The target is a DUF2442 domain-containing protein from a Parachlamydiaceae bacterium.

Target sequence: MSSFRHRPLAKKVEFNEECMSVEFLDGRKIIVPLVYFPRLFQANERERADYVISGGGVGLHWESLDEDISVENLLLGFMDTDGHFSQSA

Starting nanobody (VHH) binder, numbered sequentially along the chain: DVQLVESGGGLVNPGGSLRLSCAASGRTVSDLLNGWFRQAPGKEREFVVAIKGMIIIEDAVSLEGRFTISRDNAKNTVYLQINSLRPEDTAVYYCASADGGGLLYADDADYWDYWGQGTLVTVSS

Folding the sequences together gives this model.
Amino acid sequence: MSSFRHRPLAKKVEFNEECMSVEFLDGRKIIVPLVYFPRLFQANERERADYVISGGGVGLHWESLDEDISVENLLLGFMDTDGHFSQSA
Amino acid sequence: DVQLVESGGGLVNPGGSLRLSCAASGRTVSDLLNGWFRQAPGKEREFVVAIKGMIIIEDAVSLEGRFTISRDNAKNTVYLQINSLRPEDTAVYYCASADGGGLLYADDADYWDYWGQGTLVTVSS
Repeated sequence: MSSFRHRPLAKKVEFNEECMSVEFLDGRKIIVPLVYFPRLFQANERERADYVISGGGVGLHWESLDEDISVENLLLGFMDTDGHFSQSA
Repeated sequence: DVQLVESGGGLVNPGGSLRLSCAASGRTVSDLLNGWFRQAPGKEREFVVAIKGMIIIEDAVSLEGRFTISRDNAKNTVYLQINSLRPEDTAVYYCASADGGGLLYADDADYWDYWGQGTLVTVSS
């Protein structure tokens, strides 16, 4: 049976040594390796923490890194057939 | 054309640990969405966790960090490590795979193409 889901809205972003975790308002958590986001992977802890949740949760923005991540695209798994993440989808 | 065979279920004491295995054939697990569901007696089948590539989505509230999905591409096998087992974890655990799609609807069983037959985990009360 299909369940109805609210659109994915980010509530909180956390980091550890290797991964970024995004918790959603609906109680799910997505865990993403930082190596998939080279600018975030190479950033220091201050730069990683310096983000803004935009559009009420639809996006994440790092001004100092010029990085934007669509929350919906993370869940859709926009790795193309070559294994690259699409940041602009 | 994908076959999934679960193993590793059994009877365990509360607080114990168990690793479930899902051996896949027909397709490479790295090309698929892989995940685990469970169905407790008298309940509907519920989403536990899924992995696509190196990205994991989980039901964070109910799992409380006790469940870890992993993959061994060389063995074409997906694992579910379950720690700090509780009686409410008693269920038939199903591995599943999907061709295509993303993690957005991973919690919806209707979006999964291939299913194992399930392995029973019983946590004594």

Every structure and effect described here is a computational prediction, and none rests on a binding measurement.

The first round tests L103Q in the binder's CDR3 loop, and it comes out far behind the starting design in the prediction. The original leucine rests against target L75 and shares a backbone-to-backbone hydrogen bond with it. With glutamine, the binder cannot be placed reliably on the target, so its new contacts are unknown. A polar amide is probably a poor substitute in a contact between two leucines. The starting design remains the current lead.

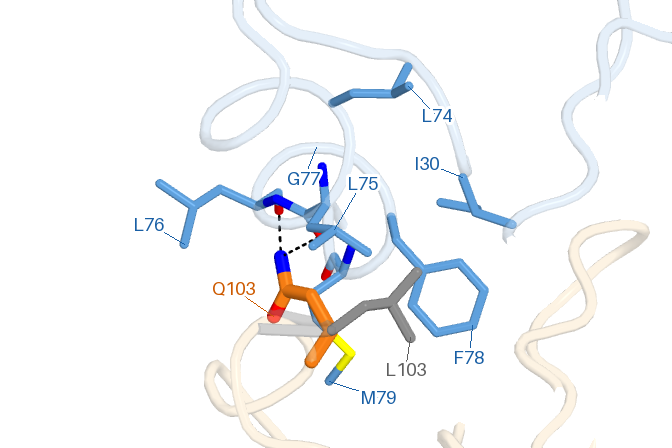
Binder mutation L103Q, with the old side chain in gray, the new one in orange, and target residues including I30, L75 and L76 in blue. Each close-up shows one of several predicted models, with close polar atoms joined by dashes; a bond that most other predictions lack is treated as absent in the text.

K52S, in CDR2, is predicted to improve binding and is carried forward. Neither lysine nor serine holds a consistent contact with the target, although binder Y105 in CDR3 gains a hydrogen bond to target R5. Removing a long, positively charged side chain may let the loops settle differently, but the contacts at position 52 do not explain the gain.

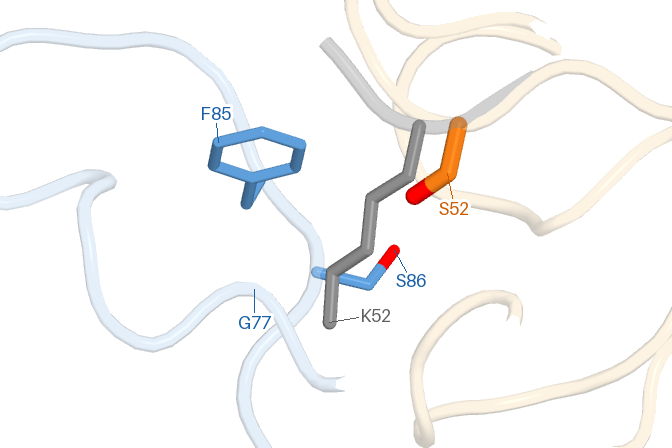
Binder mutation K52S with target G77, F85 and S86.

With E58Y, also in CDR2, predicted affinity rises, and the current lead becomes K52S/E58Y. The glutamate lies against K29, on a target strand, and forms a salt bridge with it. Tyrosine keeps the backbone hydrogen bond to K29 but trades the other contacts for one with target I31, a nonpolar partner suited to an aromatic ring.

The neighboring framework adjusts too. Binder V61 gains contacts with target E23 and K29, and binder E64 reaches K29, while binder I56 loses its packing against target I31 and binder A60 lets go of target G27 and K29. The benefit may come from this wider rearrangement as much as from the ring itself.

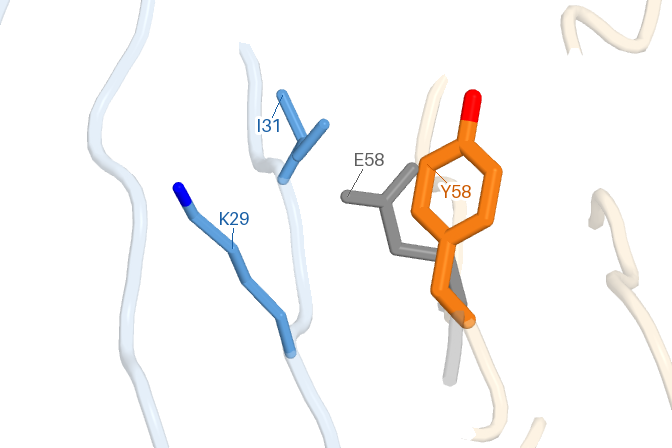
Binder mutation E58Y beside target K29 and I31.

At the adjacent CDR2 position, I57G is computed to be unfavorable. Isoleucine sits against target I30, whereas glycine, with no side chain, only grazes target K29 and I30. Binder I55 also loses its contact with I30, and a new hydrogen bond from the backbone of binder L104 to target R28 does not compensate. The likely cost is the loss of nonpolar cover over I30, perhaps together with a more flexible backbone.

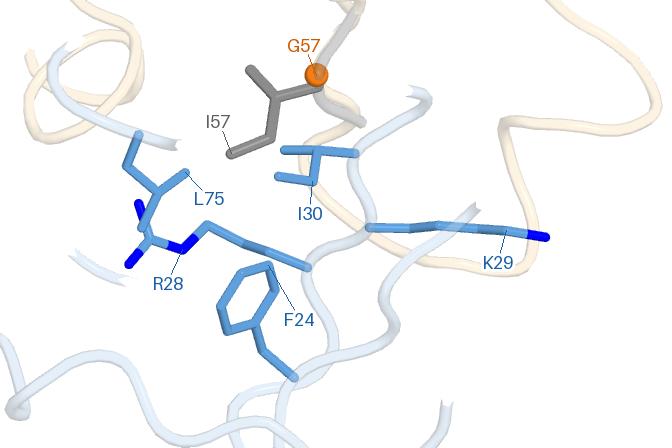
Binder mutation I57G among target F24, R28, K29, I30 and L75.

The predicted effect of Y58N is strongly negative. Asparagine preserves the backbone hydrogen bond with target K29 but lacks the tyrosine's contact with target I31. Binder V61 and E64 both disengage from K29, which breaks the E64 salt bridge. Contacts appear elsewhere, including binder A60 with K29 and binder V61 with target G27, but the short polar side chain seems unable to support the arrangement seen with tyrosine.

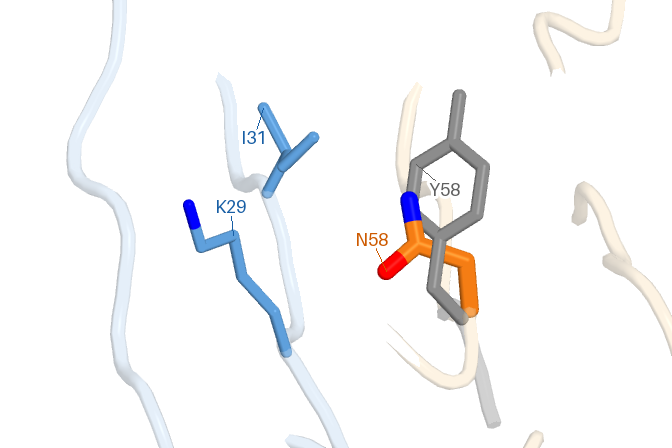
Binder mutation Y58N beside target K29 and I31.

Predicted affinity falls sharply with D59L in CDR2. Aspartate and leucine both make only marginal contact with target G27 and R28, and the backbone of binder L104 gains a hydrogen bond to R28, so the contacts do not account for a loss this large. One possibility is that a hydrophobic side chain is poorly suited to the polar surroundings of the target arginine.

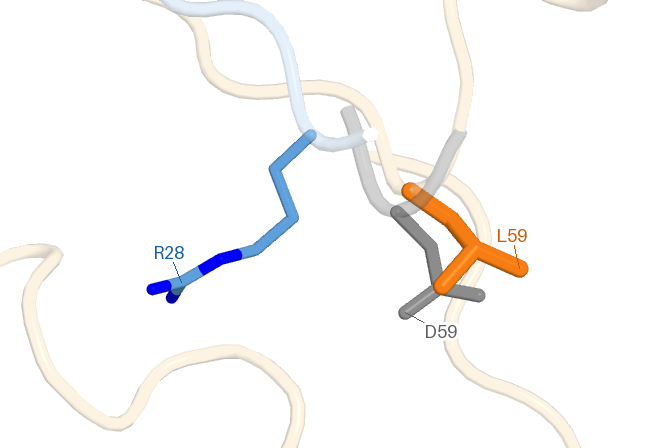
Binder mutation D59L with target R28.

The next round introduces G53S in CDR2, which is predicted to impair binding severely. Glycine makes a glancing contact with target Y36. Serine has no persistent partner, and the binder shifts on the target. Binder M54 comes away from target P33, and binder I55 from target I30 and V32, while binder I56, I57 and Y58 take up new interactions with target V32, I31 and R28, respectively. Glycine may permit a loop shape or a close approach that a side chain disturbs.

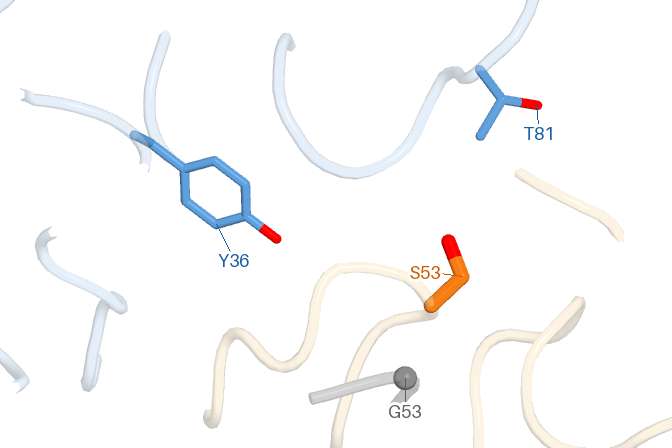
Binder mutation G53S with target Y36 and T81.

D107H, in CDR3, comes out behind the current lead in the prediction. The aspartate lies at the fringe of target H6 and R28, and histidine forms a hydrogen bond to R28. The framework contacts also change: binder V61 and E64 leave target K29, and binder A60 gains a backbone hydrogen bond with target G27. The added bonds apparently do not make up for these losses, or for removing a negative charge near a target arginine.

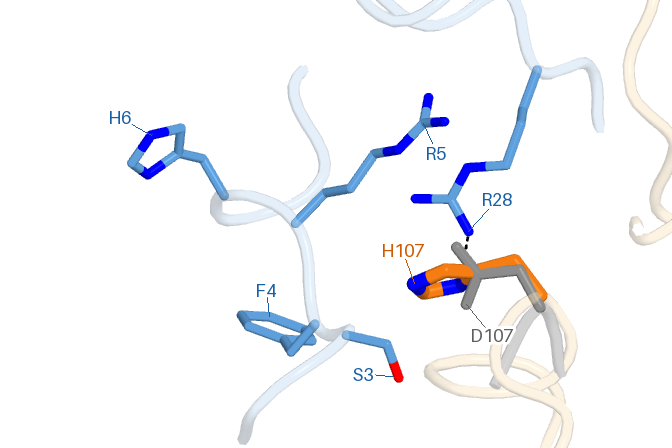
Binder mutation D107H with target residues including R5, H6 and R28.

For D107R, the predicted effect is negative. Arginine makes fuller contact with target R28 than aspartate does, but in doing so it brings two positive charges close together. Repulsion between them plausibly outweighs the extra contact, in keeping with a preference for an acidic residue here.

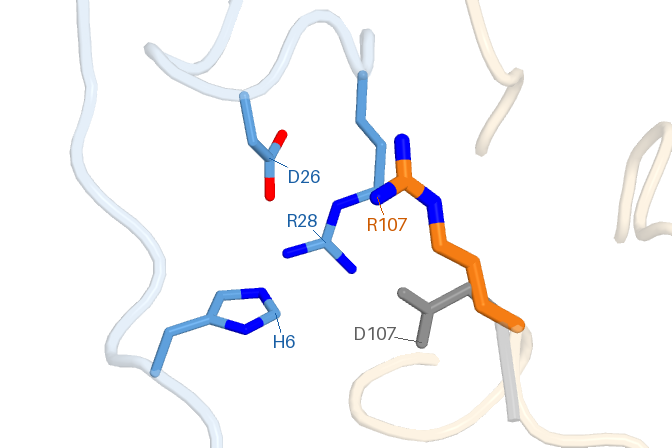
Binder mutation D107R with target H6, D26 and R28.

Back in CDR2, I57Q is predicted to impair binding. Glutamine retains the isoleucine's contact with target I30 and adds a hydrogen bond to target R28. However, binder I55 loses its own contact with I30, as it does when position 57 is glycine. The two results suggest that nonpolar bulk at this site helps hold the hydrophobic cluster together and is worth more than an additional polar bond.

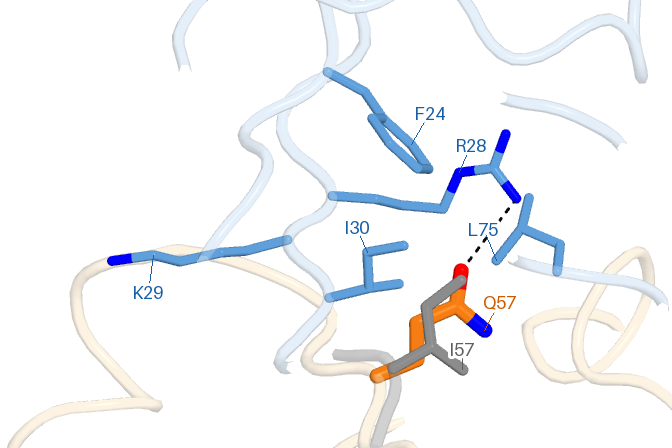
Binder mutation I57Q among target F24, R28, K29, I30 and L75.

With G53E, predicted affinity falls. Glutamate, like glycine, only skims target Y36, so the local contacts offer little explanation, but the binder again moves on the target. Because a small neutral side chain and a larger charged one both displace it, the useful feature of position 53 is probably the absence of a side chain.

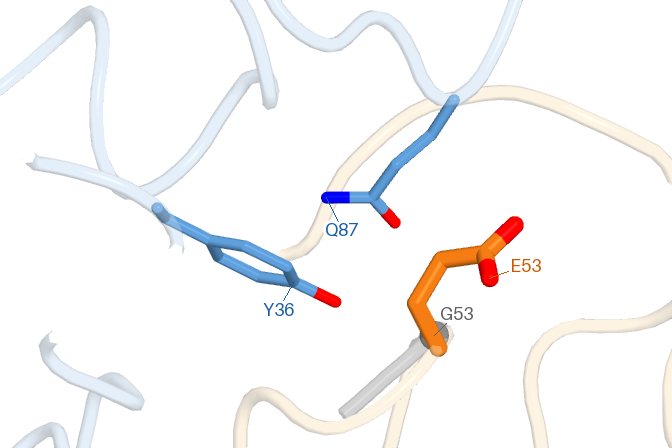
Binder mutation G53E with target Y36 and Q87.

I55L, an exchange of isomers in CDR2, is computed to be unfavorable. Isoleucine fits into a hydrophobic patch formed by target I30, V32, Y36 and F85. Leucine keeps the aromatic partners but loses the strand residues I30 and V32, while binder L103 picks up a contact with I30. Since size and hydrophobicity hardly change, shape is the likely cause: isoleucine branches closer to the backbone and tends to favor an extended chain.

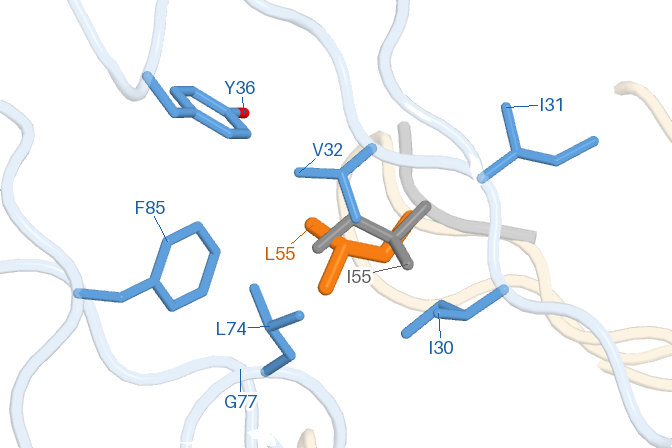
Binder mutation I55L with target residues including I30, V32, Y36 and F85.

In the following round, D107K comes out far behind in the prediction. Lysine makes only faint contact with target R28 and lacks the aspartate's slight contact with target H6. Binder V61 loses target E23 and K29 along with its backbone hydrogen bond to target G27, while binder A60 moves onto G27 and K29. Histidine, arginine and lysine all remove the negative charge beside a basic part of the target, which may be their shared defect. The contacts do not clearly show why lysine costs the most.

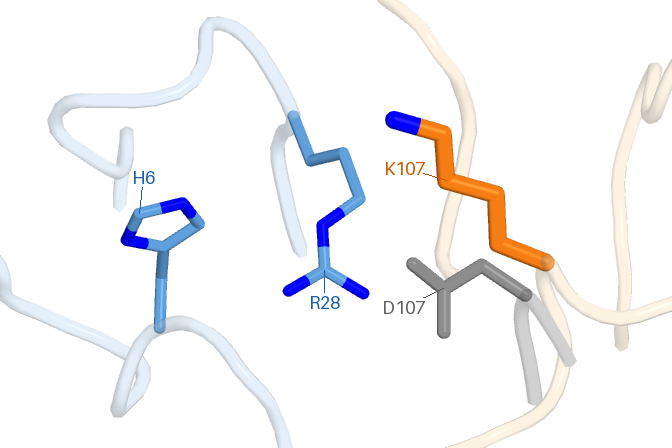
Binder mutation D107K with target H6 and R28.

I57L comes out ahead in the prediction, making K52S/I57L/E58Y the current lead. Where isoleucine contacts only target I30 in the preceding lead, leucine also reaches R28 on the same target strand and L75 on a target helix. It appears to span the space between strand and helix while keeping the nonpolar bulk that glycine and glutamine lack. The same exchange is computed to be unfavorable at binder position 55, so the choice between these isomers seems to depend on the shape of each site.

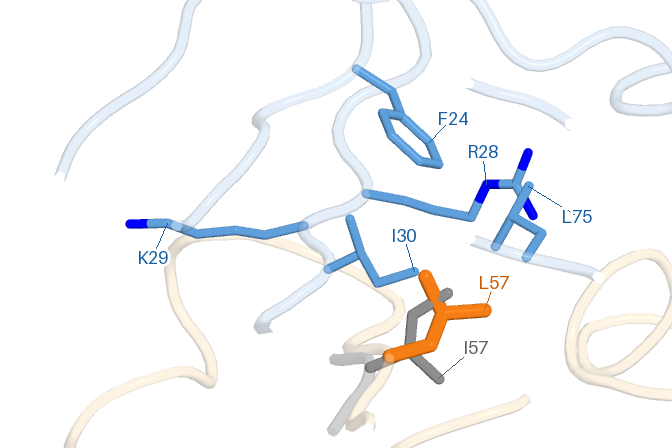
Binder mutation I57L among target F24, R28, K29, I30 and L75.

D108L, in CDR3, leaves predicted affinity about the same and is not adopted. Aspartate just brushes M1 at the target's N-terminus, and leucine finds no lasting contact. Although the binder shifts position, this peripheral side chain seems to contribute little, unlike the neighboring binder D107.

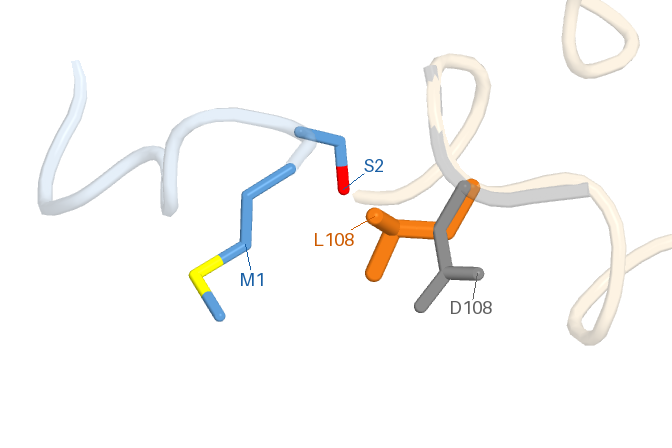
Binder mutation D108L with target M1 and S2.

Y105F, also in CDR3, is computed to be roughly neutral, and the current lead keeps its tyrosine. Neither ring engages the target consistently. The hydrogen bond from binder Y105 to target R5 that appears with K52S is no longer a stable feature of this lead, which may explain why removing the hydroxyl makes little difference.

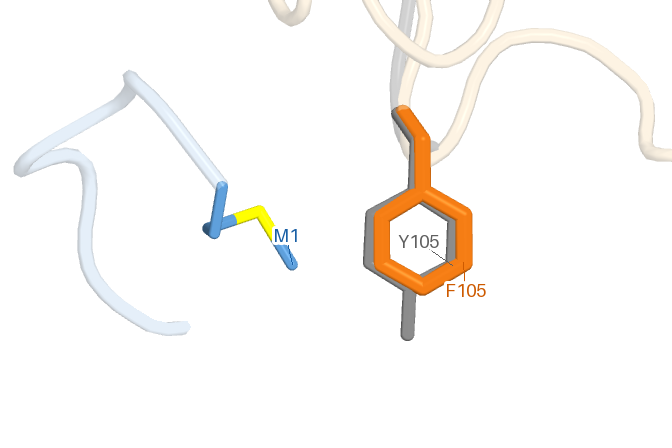
Binder mutation Y105F with target M1.

Y58E restores the starting residue at this CDR2 position, and its predicted effect is negative. Here glutamate keeps both the backbone hydrogen bond with target K29 and the contact with target I31, so simply reaching I31 cannot explain the preference for tyrosine. The surroundings largely revert: binder I56 and A60 regain their earlier contacts, binder V61 loses target E23 and K29, and binder E64 loses K29. Across glutamate, asparagine and tyrosine, the aromatic residue's advantage seems tied to keeping V61 and E64 against the target strand.

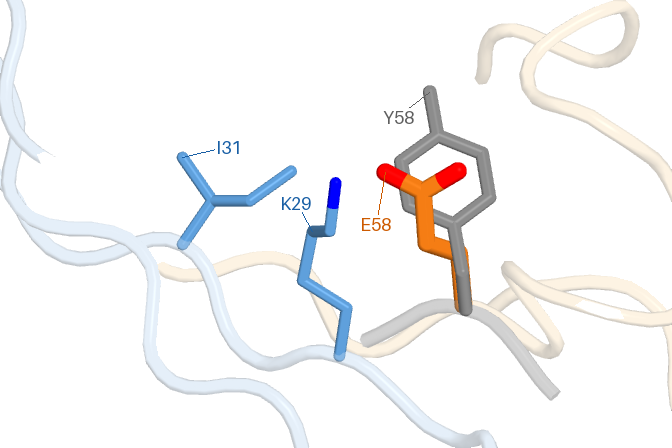
Binder mutation Y58E beside target K29 and I31.

Predicted affinity falls steeply with L103E in CDR3. The leucine's backbone hydrogen bond and nonpolar contact with target L75 both disappear, leaving glutamate only loosely near target L76 and M79. Binder L104 loses target P8, and binder L33 instead meets target F78, M79 and T81. Together with L103Q, this suggests that the surface around target L75 needs a hydrophobic partner and tolerates neither an amide nor an acid.

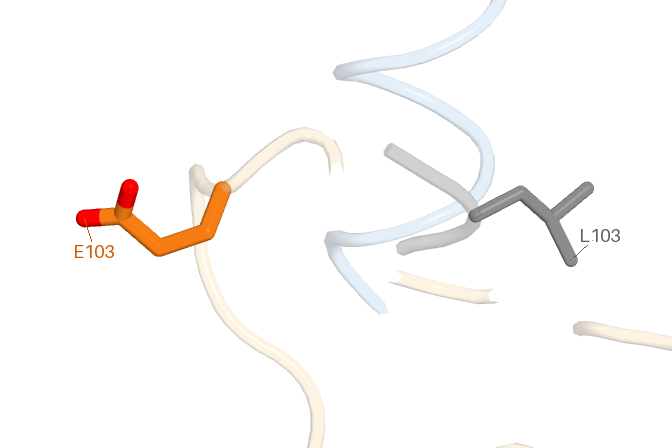
Binder mutation L103E, with the previous binder superimposed on the new pose and no target residue near enough to be drawn.

D59Q comes out about level with the current lead in the prediction and is not carried forward. In this lead the CDR2 aspartate forms a salt bridge with target R5. Glutamine gives that up and makes only light contact with target G27 and R28, while binder L104 loses target P8. The salt bridge therefore seems dispensable. Set beside D59L, the result suggests that polarity matters more than charge here, although the two mutations are tested on different leads.

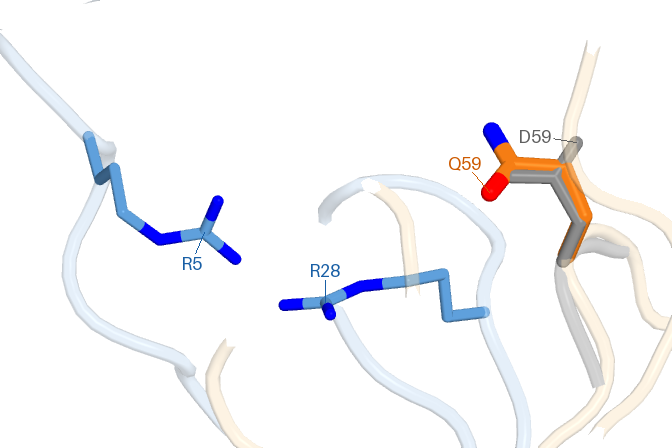
Binder mutation D59Q with target R5 and R28.

The best design overall is K52S/I57L/E58Y, with all of its mutations in CDR2. It comes out far ahead of the starting design in the prediction, and its interface is modelled with confidence.

Final binder sequence: DVQLVESGGGLVNPGGSLRLSCAASGRTVSDLLNGWFRQAPGKEREFVVAISGMIILYDAVSLEGRFTISRDNAKNTVYLQINSLRPEDTAVYYCASADGGGLLYADDADYWDYWGQGTLVTVSS

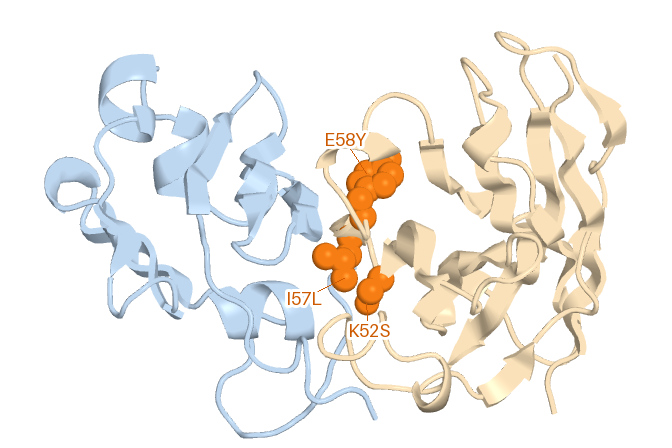
The whole final complex, with the target in pale blue, the binder in pale orange, and the side chains changed by K52S/I57L/E58Y as orange spheres.

For this target, the predictions favor a binder that pairs its backbone with the strand running from target G27 to P33 and covers the adjoining hydrophobic surface. Binder I56, Y58 and V61 supply the backbone hydrogen bonds, to target I31, K29 and G27 respectively, while binder M54 covers target P33 and Y36. Among the binder residues tested, isoleucine is preferred at 55, against target I30, V32 and Y36, and leucine at 57, between target R28, I30 and L75. Tyrosine is preferred at 58, where it lies over target I31 and accompanies the framework contacts of binder V61 and E64 with target K29. Glycine at 53 and serine rather than lysine at 52 are also favored, apparently for indirect reasons.

CDR3 provides a second predicted anchor, with binder L103 and L104 against the target helix around L75. At the polar edge near target R5 and R28, the predictions favor aspartate at binder position 107, which forms a salt bridge with R5 in the final model, and a polar residue such as aspartate or glutamine at 59. Binder positions 105 and 108 tolerate the one replacement tried at each. The changes the predictions argue against are polar residues at 103, basic residues or histidine at 107, a side chain at 53, leucine at 55 or 59, and the loss of nonpolar bulk at 57 or of the ring at 58.